Target, the toxin ParE1/3/4 from Sphingomonas: MSVFCVEPTADQRLDEIYEFTADLWGEQQADLYIQRLFDRFAAIAARRVPWRALPPDFGVPLYFARAEHHVVYWRERADRAIGIVTILHERMHQLERLRAVWEP

Starting binder, a nanobody: QVQLQESGGGLVQAGGSLRLSCAASGTISRARFTGWYRQAPGKERELVAGITRAGWTYYADSVKGRFTISRDNAKNTVYLQMNSLKPEDTAVYYCAVPLERISLSPGDYDYWGQGTQVTVSS

Backbone model:
């Protein structure tokens, strides 16, 4: 059984994504979008989606995968669950790649 | 003082239904995720179903289509509707919450109920 947890930074990002989506599209659409993100977290935990590793930077390995209009960053935990570390909008992910030491 | 209280267990014939309740009080009533676990004799505890405050649900493969988890925010209660029960569903059922996060990992759960027995006879 592949499981996940949502770390505090990602939890805050989920609240922000909800509020932004609700402001633009209403609460029903925000609920559906958040549910799709959670479905993606489960799929990531099962390793059923494409993912990539970030270049090493002196910490624990980090990975990322796309989810809708966002990019989900995650790590492996000692208990074999995954931790959802943070969630960036796809535009912010692209800016990170332009500044980063890693190239596609 | 802060409690999770399960109820609704009992003896039922195969094919029958039961509805379990998990009522939360105190700061637990604001938990962002509630999980239902079960433990059969001689087996490890397994996650059966879970629900976030926002309504996302998880089900183990062994119960999909038969069990439905739901929540009533006004009563701070999470329900597990169990239909088409089988003898293999016999276990003690526990609700549990991770206090400060959404997690499906049992190591992250801060509070557990006492458990309610479900027995499904042939």
């Amino acid at each position: 059984m592949s499981v996940f947890c949502v770390e505090p930074t990602a939890d805050q990002r989920l609240d922000e994504i909800y509020e932004f989506t609700a402001d633009l599209w209403g609460e029903q659409q925000a609920d559906l979008y958040i549910q799709r993100l959670f479905d993606r977290f489960a799929a990531i935990a099962a390793r059923r989606v494409p993912w990539r590793a970030l270049p090493p930077d002196f910490g624990v390995p980090l990975y990322f995968a796309r989810a809708e209009h966002h990019v989900v960053y995650w790590r492996e935990r000692a208990d074999r669950a995954i931790g959802i570390v943070t969630i960036l909008h796809e535009r912010m992910h692209q800016l990170e790649r332009l500044r980063a030491v890693w190239e596609p | 003082q802060v409690q999770l209280q399960e109820s609704g267990g009992g003896l039922v014939q195969a094919g029958g239904s039961l509805r379990l309740s998990c009522a939360a009080s105190g700061t637990i009533s604001r938990a962002r995720f509630t999980g239902w676990y079960r433990q059969a004799p001689g087996k490890e505890r397994e996650l059966v179903a879970g629900i976030t405050r926002a309504g996302w649900t998880y089900y183990a493969d062994s119960v999909k289509g038969r069990f439905t988890i739901s929540r009533d925010n006004a009563k701070n209660t999470v329900y597990l509707q169990m239909n088409s029960l089988k003898p293999e569903d016999t276990a003690v059922y526990y609700c549990a919450v991770p206090l400060e996060r959404i997690s499906l990992s049992p190591g992250d759960y801060d509070y557990w109920g006492q458990g309610t027995q479900v027995t499904v006879s042939s």

The site spans the target's strands (F4, C5, V6, R77, A81), helices (D11, D31, I34, Q35, F38, D39) and loops (M1, V3, R48, D79). Every structure and binding verdict here comes from computation rather than experiment.

Numbering is sequential along each chain. Below, residues belong to the binder unless marked as the target's, and the starting binder is the first running best.

## Variant 1

R32 forms salt bridges with target D11 and D15, G55 and Y58 graze the target, and S105 hydrogen-bonds to target D79. Should R32L/G55K/Y58F/S105D be considered a downgrade from the running best?

Prediction: Yes, a large one. No reliable pose emerges. Losing the salt bridges and placing an aspartate near target D79 may both hurt.

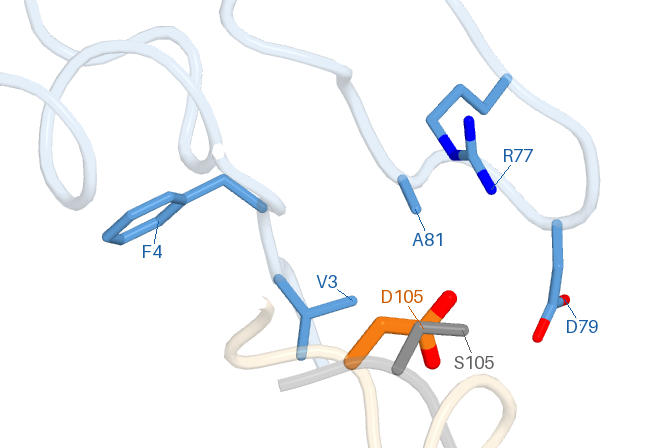
S105D near target R77 and D79, with old side chains gray, new ones orange and target residues blue in all close-ups. Here and below, any dashes link polar atoms that lie close in one sampled model; the text goes by what most predictions agree on, which may be fewer bonds.

## Variant 2

R32 and Y58 are joined by S103, which rests on target C5, and L104, which packs against target V3 and F4. Does R32K/Y58V/S103R/L104A lose predicted affinity?

Prediction: No, affinity is about the same, and the running best stays. The pose shifts: V58 meets target F4, K32 and A104 only brush target D11 and V60 respectively, and R103 finds no steady partner. The tie therefore says little about the original pose.

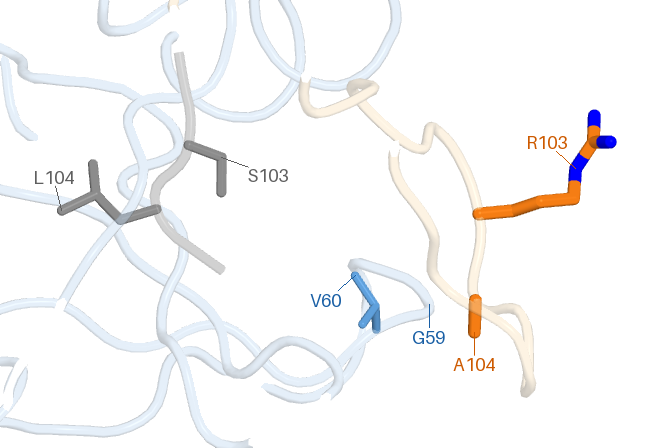
L104A/S103R near target G59 and V60, with the old binder laid onto the new pose.

## Variant 3

W56, in CDR2, packs against target F4 and F38 and hydrogen-bonds to target D39. Is W56I expected to bind more tightly or more loosely than the running best?

Prediction: Far more loosely, with no dependable pose. In these surroundings, isoleucine probably cannot replace the indole's broad surface and hydrogen bond.

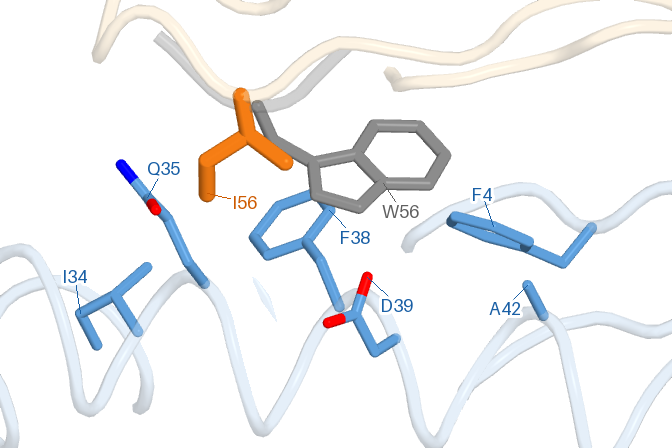
W56I overlaid on the earlier pose, near target F4, F38 and D39.

## Variant 4

T52, also in CDR2, lies against target F38. Which better describes T52W: a stronger predicted binder than the running best, or a weaker one?

Prediction: A much weaker one. The complex is not convincingly modelled, perhaps because tryptophan overfills a space that fits threonine.

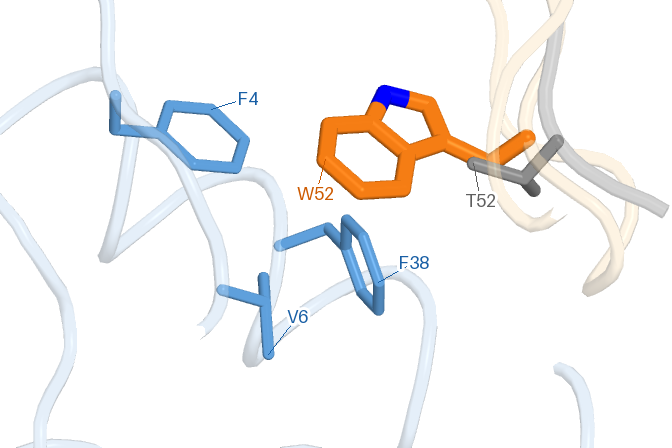
T52W overlaid on the earlier pose, near target F4, V6 and F38.

## Variant 5

In CDR3, L104 packs on target V3 and F4 and pairs its backbone with the latter, while S105 bonds to target D79. Is L104F/S105G a downgrade?

Prediction: Yes, a severe one, leaving no settled pose. A bulky ring beside a flexible glycine may disturb the backbone pairing.

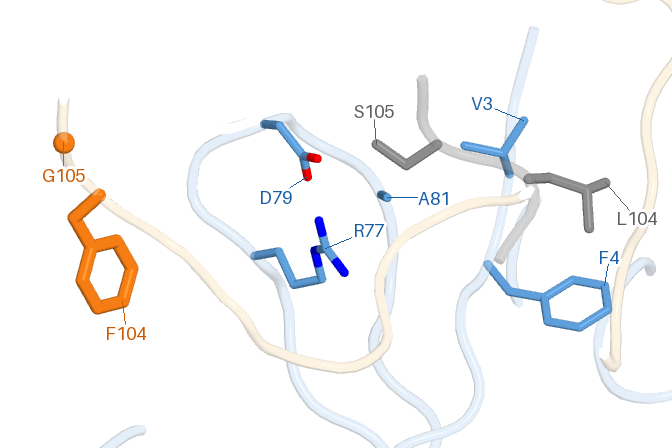
L104F/S105G overlaid on the earlier pose, near target V3, F4 and D79.

## Variant 6

R32 and D108 form salt bridges at the interface, L104 lies along target V3 and F4, and Y58 skims target M1. Does R32Y/Y58K/L104F/D108W lose predicted affinity?

Prediction: Yes, a great deal, and its placement is uncertain. Removing both charged residues is a plausible cause, though neither change is isolated.

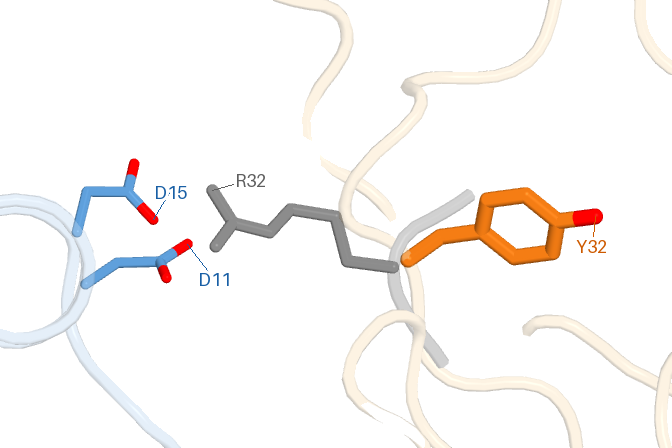
R32Y overlaid on the earlier pose, near target D11 and D15.

## Variant 7

W56 still covers target F4 and F38 and bonds to target D39. Is W56V modelled as binding more tightly or more loosely?

Prediction: Much more loosely, without a credible pose. Valine is smaller than isoleucine and likely leaves the same gap.

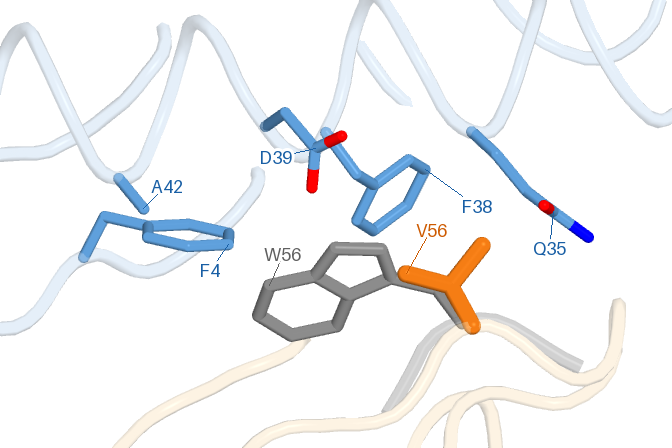
W56V overlaid on the earlier pose, near target F4, F38 and D39.

## Variant 8

T52 and I102 touch target F38, I102 and L104 pair with the target's V6 and F4 backbone, and R101 sits near the like-charged target R77. Is T52F/R101N/I102V/L104A a stronger or weaker predicted binder?

Prediction: Far weaker, with no reliable pose. Crowding at 52 and thinner CDR3 packing may outweigh any relief of charge repulsion.

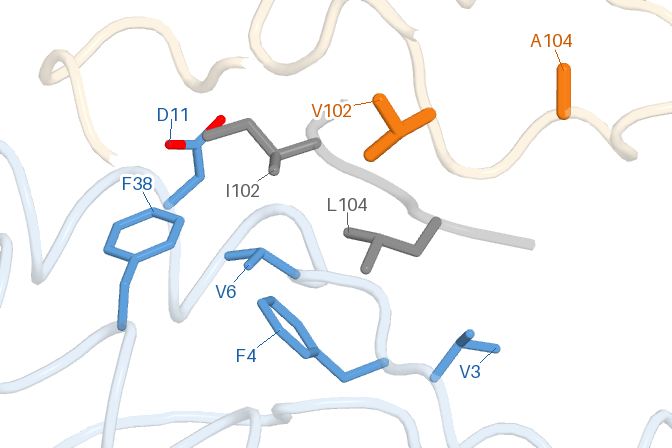
I102V/L104A overlaid on the earlier pose, near target V3, F4, V6 and F38.

## Variant 9

W56 leans on target F4 and F38, whereas E100 has no steady target contact. Should W56I/E100D count as a downgrade?

Prediction: Yes, a large one. The pose is again unresolved, and shortening the acid at 100 does not appear to offset losing the indole.

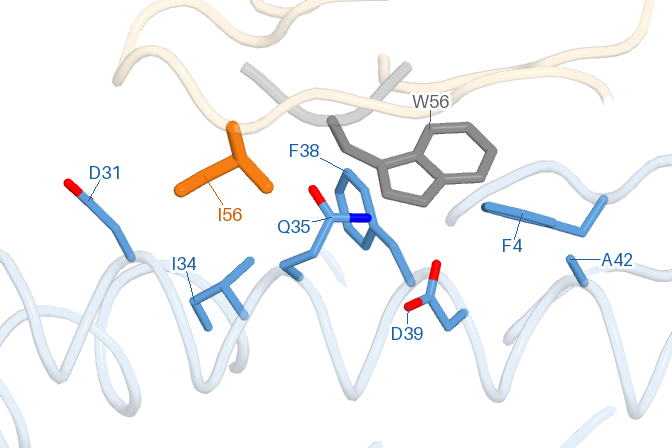
W56I near target F4, I34, Q35 and F38.

## Variant 10

G107, in CDR3, makes no lasting contact with the target. Does G107S lose predicted affinity?

Prediction: No, it gains affinity and becomes the running best. S107 hydrogen-bonds to target R77 and D79, and W56 now also packs on target Q35. A hydroxyl can both donate and accept hydrogen bonds, which probably suits this oppositely charged pair.

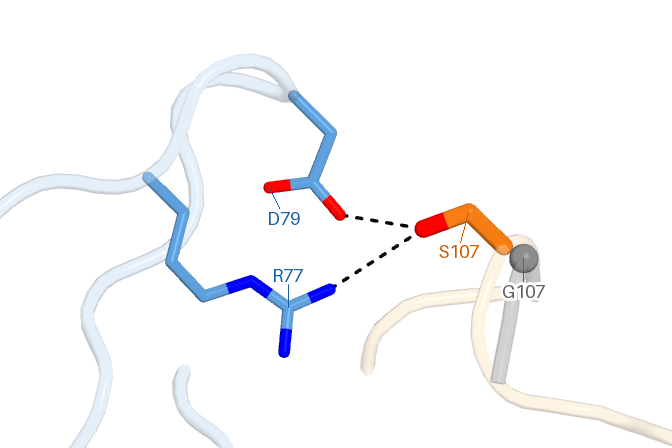
G107S beside target R77 and D79.

## Variant 11

G55 grazes target Q35, S103 rests on target C5, and S107 and D108 both engage target R77. Is G55T/S103P/S107M/D108Y expected to bind more tightly or more loosely?

Prediction: Far more loosely, and no trustworthy pose is found. The polar links to target R77 are sacrificed, and proline may distort the paired backbone.

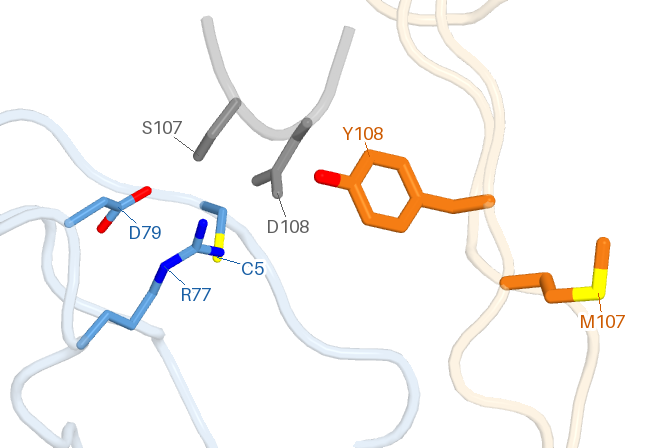
D108Y/S107M overlaid on the earlier pose, near target C5, R77 and D79.

## Variant 12

With S107 present, W56 touches target F4, Q35, F38 and D39. Which describes W56I now: a stronger predicted binder, or a weaker one?

Prediction: A much weaker one, again lacking a firm pose. S107 alone apparently cannot compensate for the missing tryptophan.

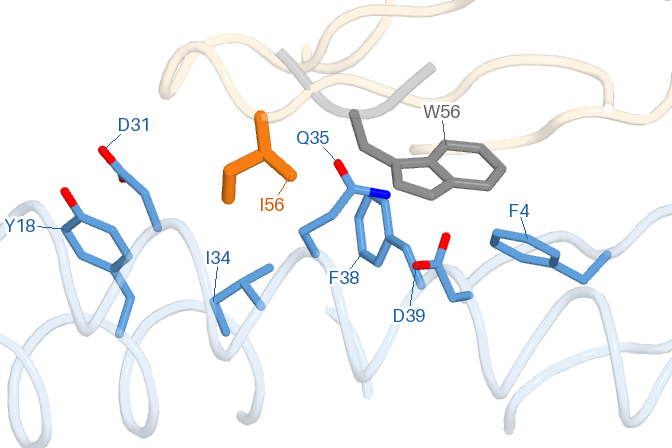
W56I near target F4, Q35, F38 and D39.

## Variant 13

A31 and Y58 have no steady target contacts, W56 packs around target F38, and S105 bonds to target D79. Is A31I/W56I/Y58V/S105V a downgrade?

Prediction: No, an upgrade, and the new running best. I56 packs against target I34, Q35 and F38, and V105 against target V3, R77 and A81. The T57 backbone bonds to target Q35, V58 brushes target F4 and F38, and I31 makes no steady contact. S107 loses its bond to target D79.

Since W56I alone fares badly, its value depends on the accompanying substitutions. A smaller residue at 58 may let CDR2 settle differently while V105 adds nonpolar contact, but their shares cannot be separated.

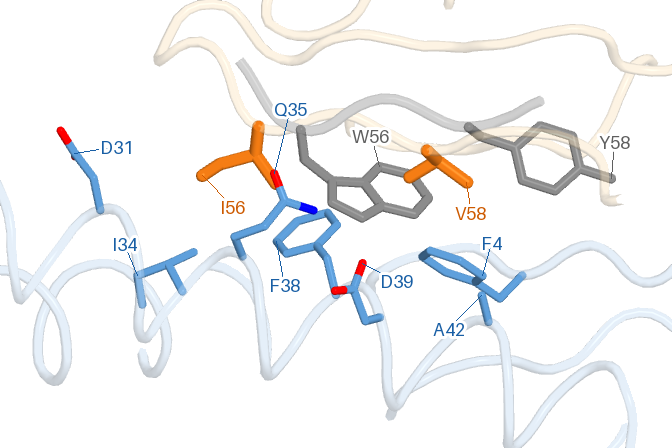
W56I/Y58V near target F4, I34, Q35 and F38.

## Variant 14

S103 lies on target C5, and D108 forms a salt bridge with target R77. Does S103T/D108N lose predicted affinity?

Prediction: Yes, heavily, with no dependable pose. Both changes look mild, but asparagine lacks the charge and threonine's extra methyl may crowd the strand.

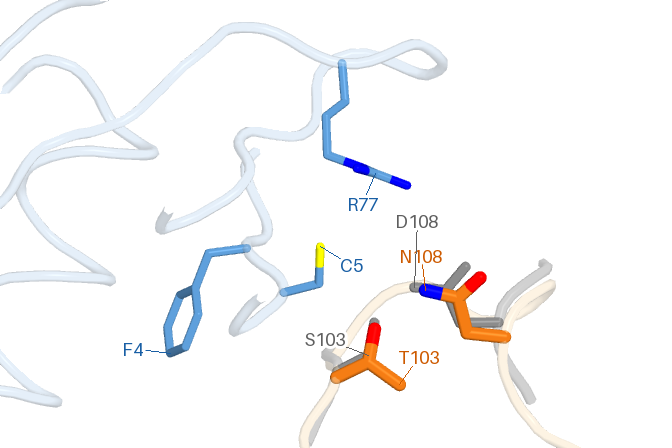
S103T/D108N near target F4, C5 and R77.

## Variant 15

I56 and I102 both pack on target F38, S103 touches target C5, and D108 pairs with target R77. Is I56Y/I102Y/S103T/D108P modelled as binding more tightly or more loosely?

Prediction: Much more loosely, with its placement unresolved. Two tyrosines may overfill the space around target F38, and proline cannot form the salt bridge.

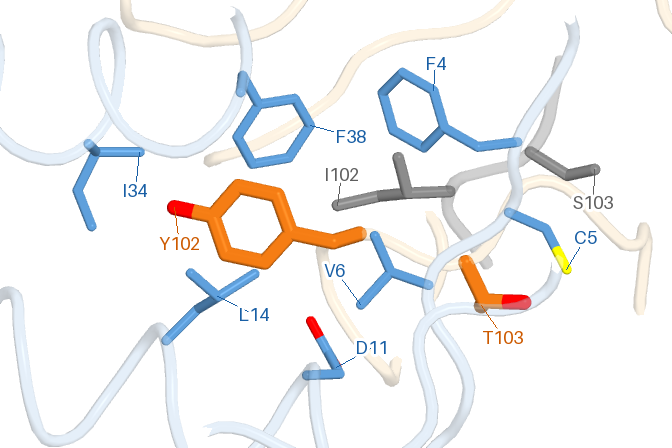
I102Y/S103T near target C5, V6 and F38.

## Variant 16

L104 covers target V3 and F4 and makes a backbone hydrogen bond with the latter. Is L104E a stronger or weaker predicted binder?

Prediction: Far weaker, and no convincing pose remains. Burying a carboxylate against these nonpolar side chains is probably costly.

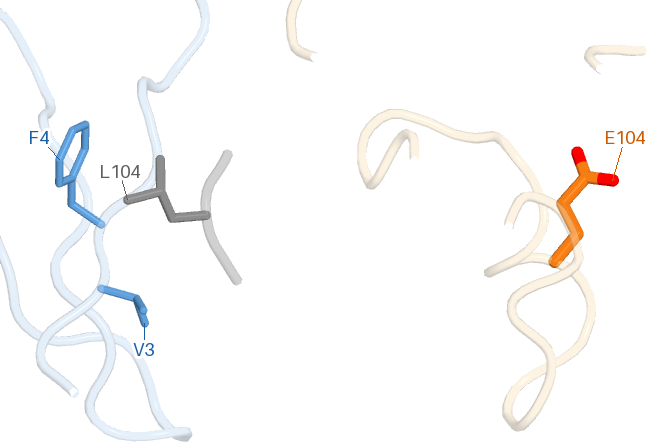
L104E overlaid on the earlier pose, near target V3 and F4.

## Variant 17

I56 packs against target I34, Q35 and F38, and L104 against target V3 and F4. Should I56N/L104W be considered a downgrade?

Prediction: Yes, a large one. N56 hydrogen-bonds to target Q35 and still touches target F38, but loses target I34. W104 keeps the backbone bond and target V3, yet no longer packs on target F4. The new hydrogen bond seemingly cannot repay the lost packing.

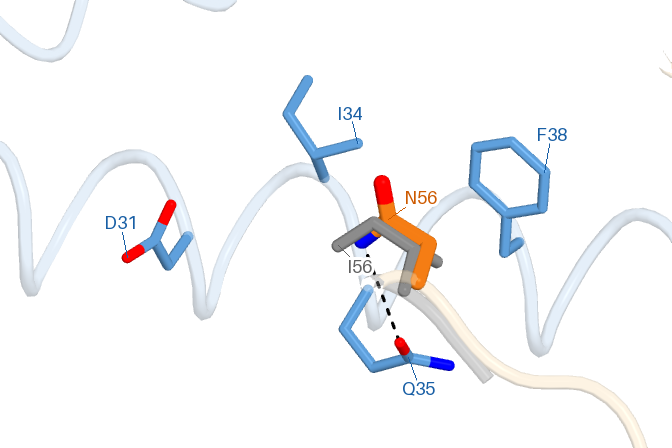
I56N near target I34, Q35 and F38.

## Variant 18

I56 and V105 occupy largely nonpolar patches, V58 brushes target F4 and F38, and S107 grazes target R77 and D79. Does I56W/V58Y/V105S/S107G lose predicted affinity?

Prediction: Yes, by a wide margin. W56 and S105 regain their bonds to target D39 and D79, while Y58 and G107 lack steady contacts. This is the starting binder plus A31I, so I31 alone seems unable to explain the earlier gains.

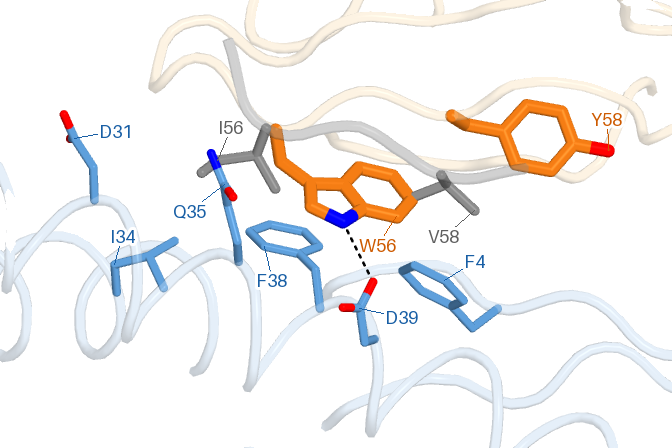
I56W/V58Y near target F4, I34, F38 and D39.

## Variant 19

P98 and Y109 lie in CDR3, and neither steadily touches the target. Is P98A/Y109L expected to bind more tightly or more loosely?

Prediction: More tightly, making it the running best. Neither new residue makes steady contact, but framework L47 now packs on target V3, and V105 on target F4. The effect seems indirect, perhaps through the loop's shape.

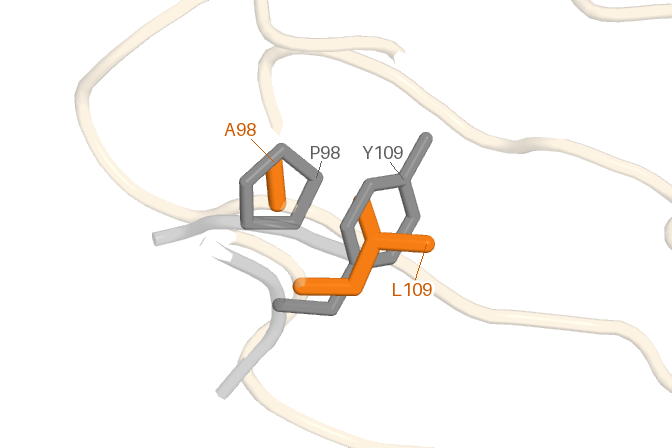
P98A/Y109L, with no target residue close enough to be drawn.

## The final design and its target

The best design carries A31I/W56I/Y58V/P98A/S105V/G107S/Y109L. It is predicted to bind far better than the starting binder, with a confidently modelled interface.

Final sequence: QVQLQESGGGLVQAGGSLRLSCAASGTISRIRFTGWYRQAPGKERELVAGITRAGITVYADSVKGRFTISRDNAKNTVYLQMNSLKPEDTAVYYCAVALERISLVPSDLDYWGQGTQVTVSS

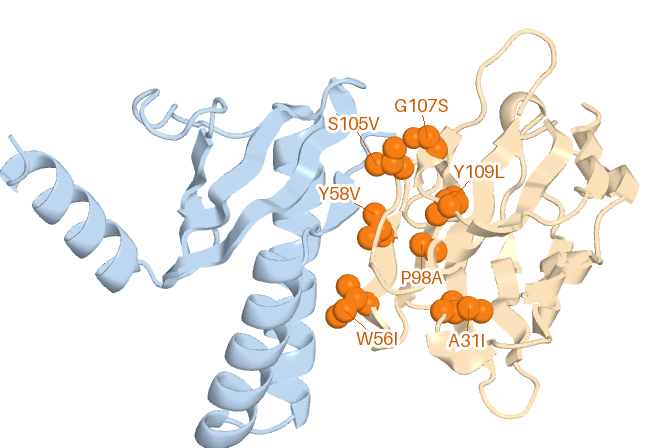
The final complex, with the target pale blue, the binder pale orange and substituted side chains as orange spheres.

The predictions favor a CDR3 that runs along the target's strand, with I102 and L104 bonding to the backbone of target V6 and F4. Aliphatic side chains suit 102, 104 and 105, with a small serine at 103. L47 and V58 extend the nonpolar contact to target M1. Against target I34, Q35 and F38, isoleucine at 56 is favored only as part of the set including V58 and V105.

Around this core, the predictions favor keeping R32 opposite target D11 and D108 opposite target R77, although neither is tested alone. Serine improves on glycine at 107 where tested singly. They disfavor a bulky ring at 52, an acid at 104 and shrinking W56 in isolation, and every variant with an aromatic residue at 104 also fares poorly.